# Mutations in a minibinder against a putative restriction endonuclease domain-containing protein

The target is a putative restriction endonuclease domain-containing protein from Actinomycetes.

Target sequence: MTSLPDWMRPPRAEGWFAEDLDRLPEAPRHTELIDGALVFMMSPQRWWHGHLVTMLTVALMGQCPEGFKVGREMTVKLDSRNRPEPDLLVTDAPIDRDRTWLAAEEVTLAVEVVSPESAHRDRTVKLRKYAEAGIPHYWRIEDEDGHPVVHVYELDGPTRSYVPVGIFRGTLRRPVPFEIDLDLEQLVAGL

Starting binder sequence: MLNVEVIIPKRMTPEQEERAVELLDELDEAIESNDTSIDPEEYIKIFKGLGGFRVIVTDDDDR

Folding the sequences together gives this model.
Amino acid sequence: MTSLPDWMRPPRAEGWFAEDLDRLPEAPRHTELIDGALVFMMSPQRWWHGHLVTMLTVALMGQCPEGFKVGREMTVKLDSRNRPEPDLLVTDAPIDRDRTWLAAEEVTLAVEVVSPESAHRDRTVKLRKYAEAGIPHYWRIEDEDGHPVVHVYELDGPTRSYVPVGIFRGTLRRPVPFEIDLDLEQLVAGL
Amino acid sequence: MLNVEVIIPKRMTPEQEERAVELLDELDEAIESNDTSIDPEEYIKIFKGLGGFRVIVTDDDDR
Repeated sequence: MTSLPDWMRPPRAEGWFAEDLDRLPEAPRHTELIDGALVFMMSPQRWWHGHLVTMLTVALMGQCPEGFKVGREMTVKLDSRNRPEPDLLVTDAPIDRDRTWLAAEEVTLAVEVVSPESAHRDRTVKLRKYAEAGIPHYWRIEDEDGHPVVHVYELDGPTRSYVPVGIFRGTLRRPVPFEIDLDLEQLVAGL
Repeated sequence: MLNVEVIIPKRMTPEQEERAVELLDELDEAIESNDTSIDPEEYIKIFKGLGGFRVIVTDDDDR
């Protein structure tokens, strides 16, 4: 029998703060902070998920104008108790190459590719958290029998809540955050 | 295959930590062996009553 590793013990009674993630080298990759709770995977991610994120990254990089950057593996500090890691993000802020996280104000689009264990969080919790943090665009991508289905949301600034824009299959065409024209089937071609 | 996500919200009592370690050891073995006989609802119920430590378990074959 092993004891609980020290890194799994909250440094204080109420859990973690966003800055604590900078001091957790033993935590698994892609560990997140949600409402002061540490959240991580014990199981590996599916090929479909990783491949889709790769192909979407390449496609958006190919379409984004000067000043926009596409990022992965970057946590976003939403507030003192919330620091998720979207599967993909878009920023038009100047980012120093040594950065290890982004402020919410630097993120133009956050993208979550839903997995079964994260589904509730992606559909409800992150929908609320990203909007409250003022992130203008949120995409939630669902796996429908191997086909990506993209749920697109835009921020209503006054209410700090998302308004659904649409659900896209086959093709996703949007003028914001920049001119985007995606063949969604091509993102998973060969899978 | 089993998909396992762990949520640790706050500091646990020694009793809660002991139960968490036991469950994590069981889940680690189940993941290594791909044992699909484990009831995900049972693990969730066990930990909801023990200071909010939660595990979300899904099986791709049940989709």

All structures and binding effects here are computational predictions, and none is measured experimentally.

## 1. V21A

V21A is predicted to weaken binding relative to the starting design, which remains the baseline. Val21, on the binder's first helix, rests against Met1, Ser3 and Leu4 at the target's N terminus. Alanine lacks two of valine's methyl groups and probably fills this space less well, although the mutant cannot be placed reliably enough to tell.

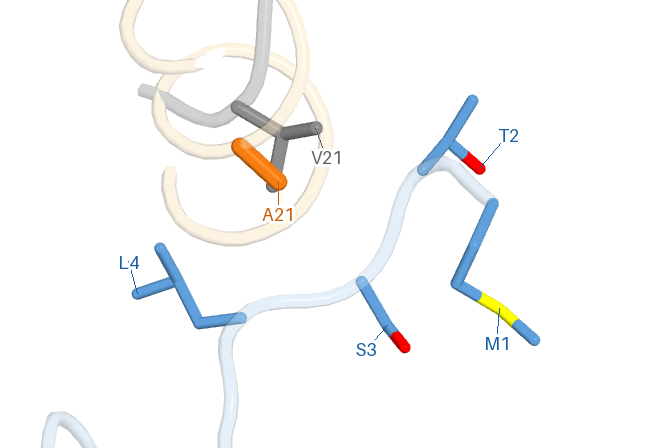
V21A beside target Met1, Thr2, Ser3 and Leu4, with the old side chain gray, the new one orange and target residues blue. In every panel, a dashed line is a polar contact in that particular model; the text follows the consensus of the predictions, so the two can differ.

## 2. E17Q

The E17Q mutant is predicted to bind far worse and is set aside. Binder Glu17, also on the first helix, lies against target Leu4 and Arg9 and forms a salt bridge with the arginine. Glutamine is similar in size but neutral, which suggests that the charge matters. The mutant's own contacts are uncertain.

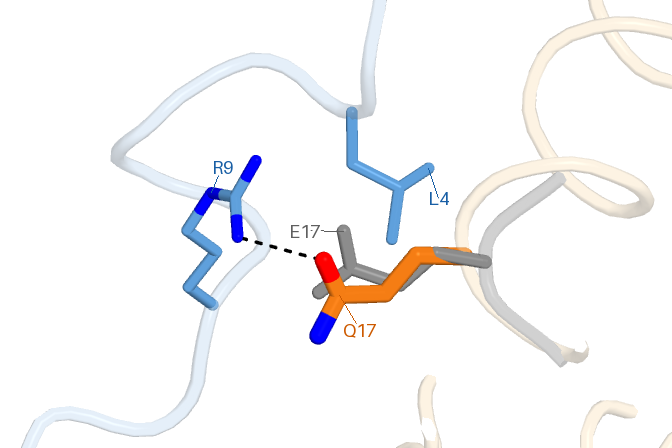
E17Q with target Leu4 and Arg9.

## 3. I8L

I8L comes out behind in the prediction, so isoleucine stays. On the binder's first strand, Ile8 nestles against target Met8, Trp16 and Phe40, while its backbone hydrogen-bonds to that of target Leu38. The mutant has no dependable binding geometry. Leucine is comparably hydrophobic, so the likely difference is shape: isoleucine's β-branching may suit both the strand and this nonpolar patch.

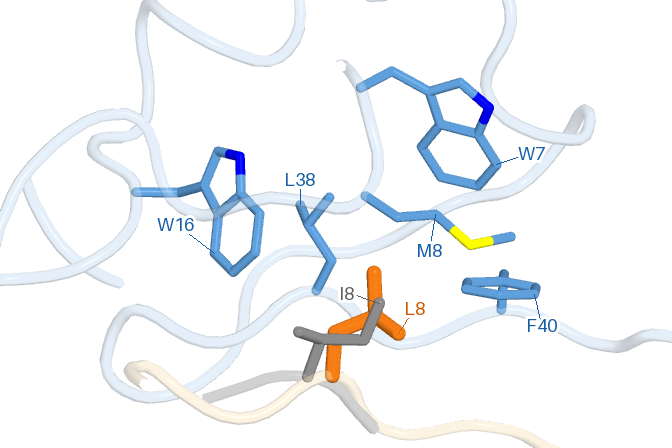
I8L among target Trp7, Met8, Trp16, Leu38 and Phe40.

## 4. E5M

E5M is predicted to strengthen binding and enters the baseline. Binder Glu5, on the first strand, contacts target Val39 and Glu117 and forms a salt bridge with Arg121. Methionine gives up the bridge but touches all three residues and adds target Met41. The extra nonpolar contact, and the removal of a negative charge beside Glu117, plausibly outweigh the loss. Elsewhere, target Arg46 gains a hydrogen bond from binder Asn3 and a salt bridge with binder Asp60.

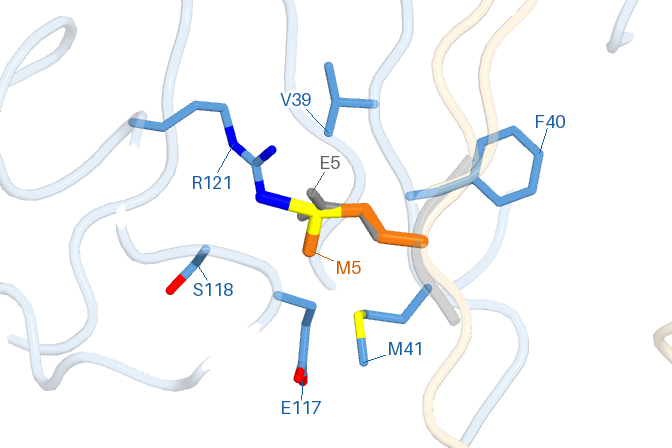
E5M with target Val39, Met41, Glu117 and Arg121.

## 5. D60Y

D60Y is far inferior by the score and is not kept. Asp60, in the binder's C-terminal loop, pairs its charge with target Arg46. Tyrosine still touches the arginine but cannot form the salt bridge, a likely cause of the drop. Binder Asn3 also loses its hydrogen bond to Arg46, and binder Arg11 lets go of target Pro10. Binder Met12 gains contact with target Leu4, while binder Lys10 approaches the similarly charged target Arg81.

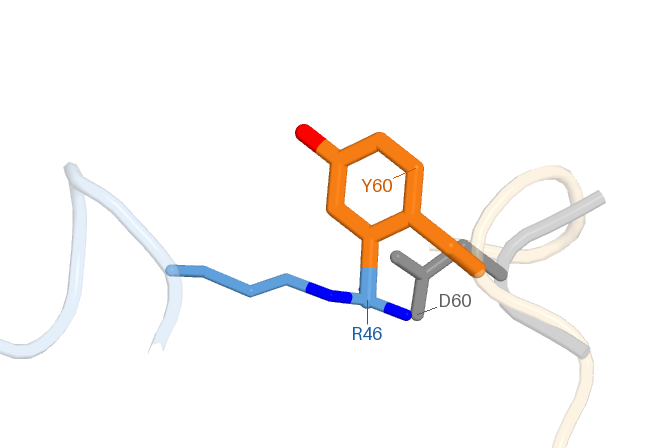
D60Y next to target Arg46.

## 6. L24F

L24F is predicted to weaken binding greatly, leaving the baseline unchanged. Leu24, on the binder's first helix, sits against target Met1 and Met42. A rigid aromatic ring may be too bulky for that space in this design, but the mutant's placement is too uncertain to show a clash.

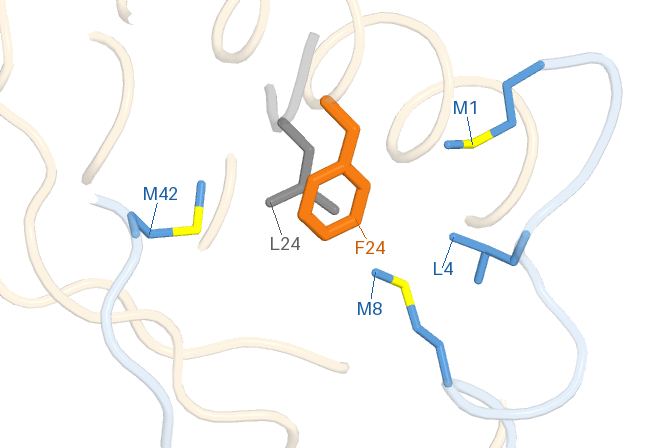
L24F with target Met1, Leu4, Met8 and Met42.

## 7. P9G

P9G comes out ahead in the prediction and is carried forward with E5M. Binder Pro9, in the loop after the first strand, only grazes target Glu14, Gly15, Gly36 and Ala37. Glycine brushes the same residues plus target Pro10, and binder Arg11 loses its packing against target Ala13. These small changes do not explain the gain; glycine may let the loop adopt a less strained conformation.

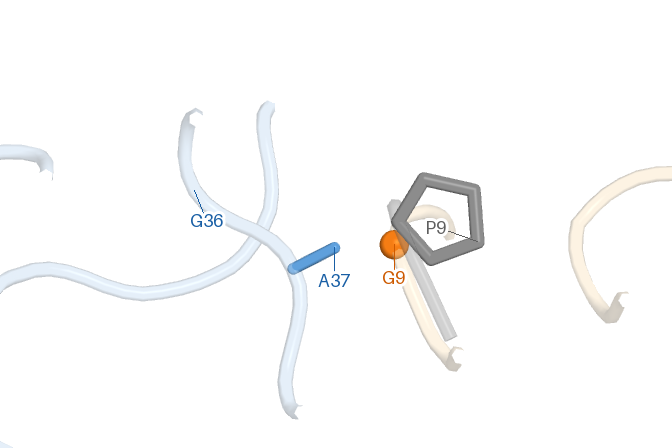
P9G near target Gly36 and Ala37.

## 8. K45Q/F53T

The K45Q/F53T mutant is predicted to bind better and becomes the baseline. Position 45 is on the binder's second helix and position 53 on its second strand, and neither touches the target consistently before or after mutation. The only contact change is that binder Asn3 loses packing against target Arg46, while keeping its hydrogen bond. The benefit may arise through the binder's own fold, and cannot be assigned to either mutation alone.

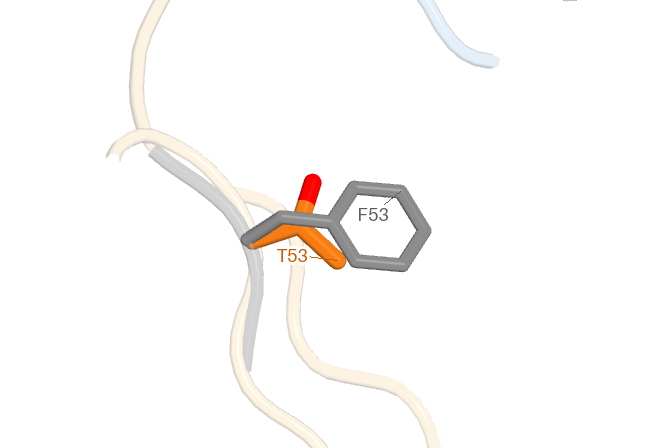
F53T, with no target residue near enough to be drawn.

## 9. L24F

On the current baseline, L24F leaves predicted binding about the same and is not adopted. Binder Leu24 now only skims target Met1, Met8 and Met42. Phenylalanine makes firmer contact with target Leu4 and Met42, but binder Asp28 loses its contact with Met42, so the changes may cancel. The contrast with mutant 6 shows that a mutation's effect can depend on the rest of the sequence.

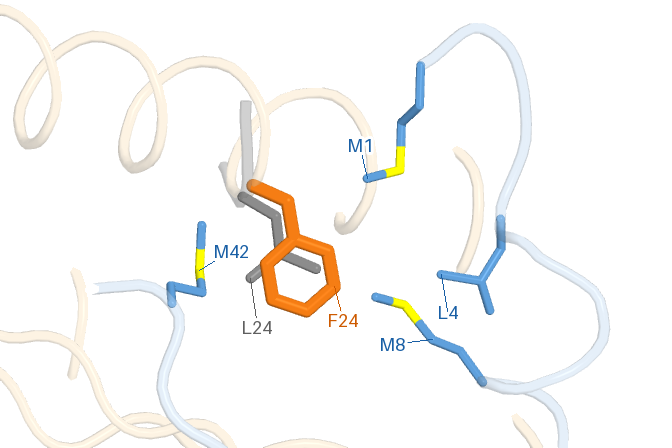
L24F alongside target Met1, Leu4, Met8 and Met42.

## 10. E17V

E17V falls far behind in the prediction and is discarded. Valine could in principle offer a nonpolar surface to target Leu4, but it cannot replace the salt bridge between binder Glu17 and target Arg9, and no reliable complex emerges. Together with E17Q, this points to a need for negative charge here.

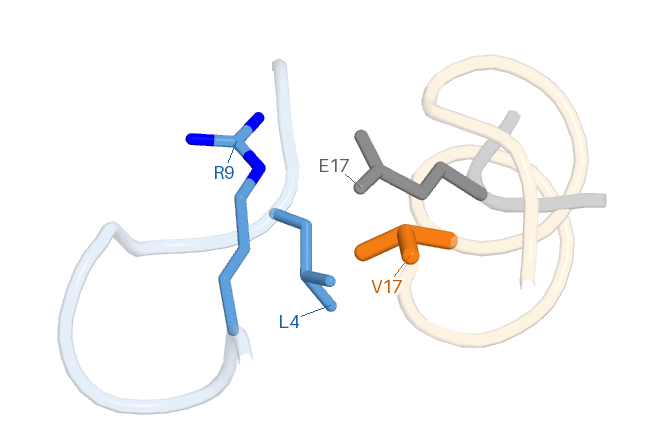
E17V, overlaid on the baseline's pose, with target Leu4 and Arg9.

## 11. N3S/V55N

N3S/V55N is predicted to bind much worse, and neither mutation is kept. On the binder's first strand, Ser3 retains asparagine's contact with target Glu117 but not its hydrogen bond to Arg46. Position 55, on the second strand, has no persistent target contact in either form. The binder shifts: its Met5 and Ile56 leave target Glu117 and its Thr58 leaves Pro116, while its Leu24 gains target Met8 and Met42 and its Leu27 gains Met42. This mutant alone cannot separate the two mutations.

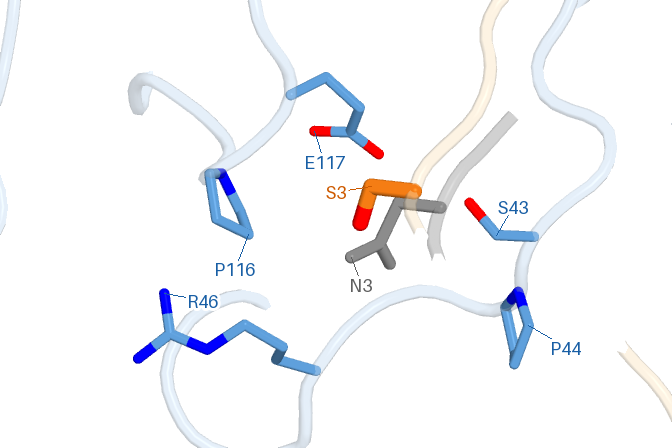
N3S with target Ser43, Pro44, Arg46, Pro116 and Glu117.

## 12. N3S/V21A

N3S/V21A comes out roughly level in the prediction, and the baseline stands. Here binder Ser3 keeps the hydrogen bond to target Arg46, although both it and binder Thr58 lose contact with target Glu117. Binder Ala21 still reaches target Ser3 and Leu4, but not Met1. Because V21A alone is unfavorable in the starting design, either N3S or the mutations adopted since may offset its cost.

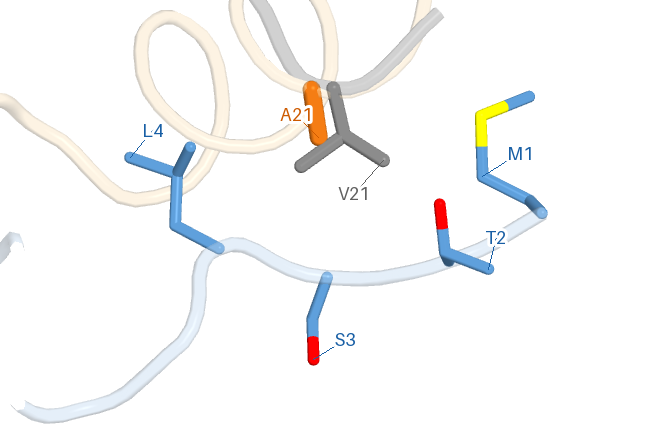
V21A beside target Met1, Thr2, Ser3 and Leu4.

## 13. R11L

R11L is predicted to weaken binding sharply and is dropped. From the loop after the first strand, binder Arg11 hydrogen-bonds to the backbone of target Pro10 and Pro11 and lies along Pro10 and Arg12. Leucine preserves the packing and adds target Ala13, but its side chain cannot donate hydrogen bonds. This target loop appears to need a polar partner for its carbonyl groups more than added nonpolar contact.

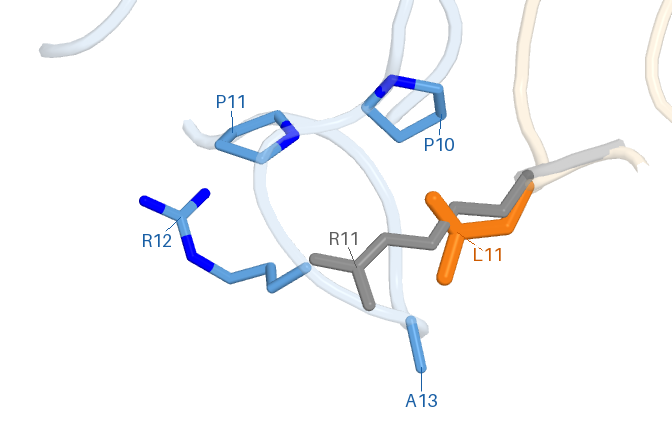
R11L against target Pro10, Pro11, Arg12 and Ala13.

## 14. V55N

V55N alone is far inferior by the score, so valine is retained. Binder Val55 makes no lasting contact with the target, yet the mutant cannot be positioned with confidence. Replacing a hydrophobic, strand-favoring residue with asparagine may destabilize the fold that presents the interface. This mutation could therefore be enough to account for the loss in mutant 11.

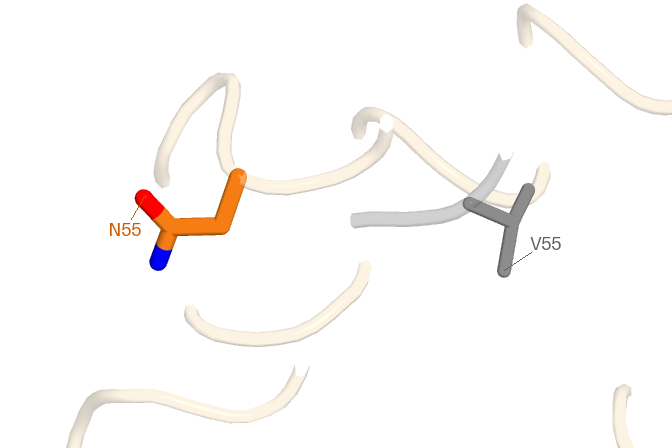
V55N, overlaid on the baseline's pose, with no target residue close enough to draw.

## 15. K10E

The K10E mutant is predicted to bind far worse and is not carried forward. Either side chain at this binder loop position only brushes target Pro10, so local contacts do not explain the result. Farther away, binder Asn3 and Thr58 lose their hydrogen bonds to target Arg46 and Glu117, respectively, and binder Arg54 nears the like-charged target Arg121. Binder Leu24 also replaces Asp28 against target Met42. The charge reversal may thus act indirectly.

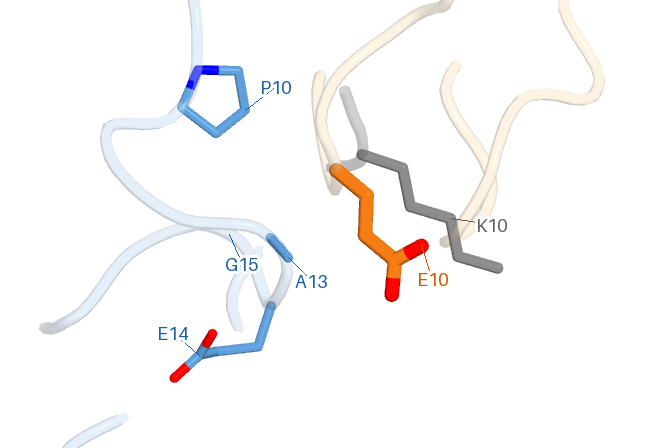
K10E near target Pro10, Ala13, Glu14 and Gly15.

## 16. V6M

V6M comes out far behind in the prediction, and the baseline holds. Binder Val6, on the first strand, shares a backbone hydrogen bond with target Phe40 and rests against Phe40 and Met42. Methionine keeps these interactions and reaches target Met8, while binder Leu24 takes over from Asp28 at target Met42. The contacts offer no clear cause, but a long, flexible side chain may support the strand less well than compact, β-branched valine.

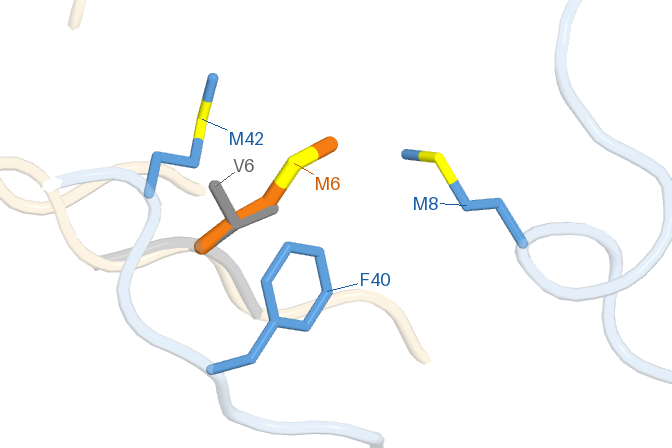
V6M with target Met8, Phe40 and Met42.

## 17. V4T/D25T

V4T/D25T is predicted to weaken binding greatly and is set aside. Binder Val4, on the first strand, lies against target Met42, and its backbone hydrogen-bonds to Met42 and Ser43. Binder Asp25, on the first helix, hydrogen-bonds to the backbone of target Met1. Threonine may be too polar at position 4 and may suit the helix poorly at position 25. The mutant's contacts are unresolved, however, and neither mutation is tested alone.

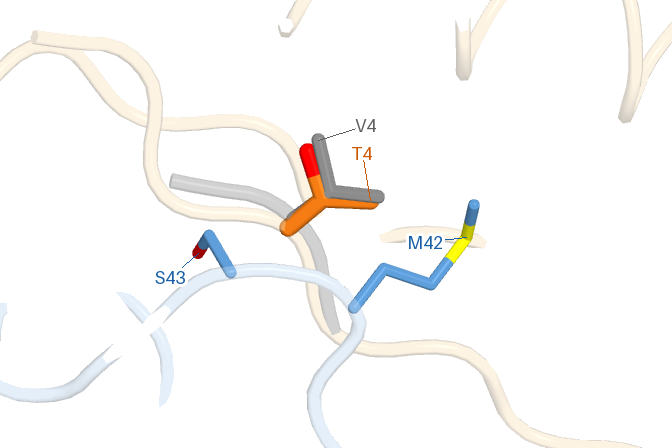
V4T beside target Met42 and Ser43.

## Final design

The best design overall is mutant 8, which carries E5M/P9G/K45Q/F53T. It is predicted to bind far better than the starting design, and its interface is modelled with confidence.

Final binder sequence: MLNVMVIIGKRMTPEQEERAVELLDELDEAIESNDTSIDPEEYIQIFKGLGGTRVIVTDDDDR

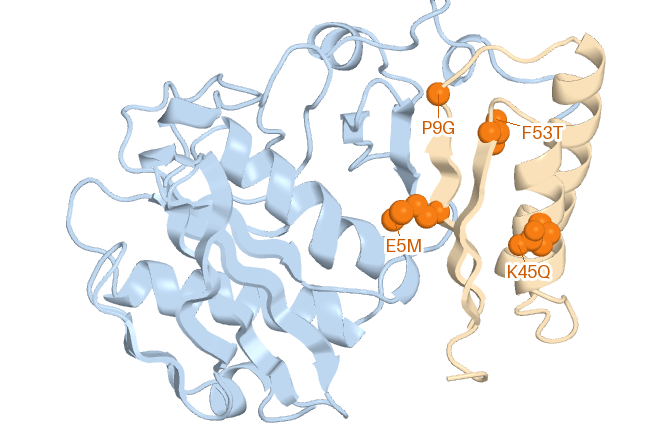
The final complex, with the target pale blue, the binder pale orange and side chains that differ from the start as orange spheres.

## What this target wants from a binder

The predictions favor a binder strand whose positions 4, 6 and 8 pair with the backbone of target Met42, Phe40 and Leu38. Nonpolar, β-branched residues appear to suit these sites, most clearly Val6 and Ile8. At binder position 5, facing target Val39, Met41 and Glu117, methionine is preferred to glutamate.

Around this strand, the predictions favor specific polar partners: binder Glu17 for target Arg9, binder Asp60 for target Arg46, and binder Arg11 for the backbone of target Pro10 and Pro11. Binder positions 21 and 24 offer nonpolar contact near the target's N terminus and Met42. Their tolerance depends on the surrounding sequence, and no replacement tried improves on valine and leucine.

Positions with little or no target contact also matter, with Gly9, Lys10, Val55 and the Gln45/Thr53 pair favored in the binder. The predictions argue against removing the charges at positions 11, 17 and 60, reversing the charge at 10, giving up β-branching at 6 or 8, and placing a polar residue such as asparagine at 55.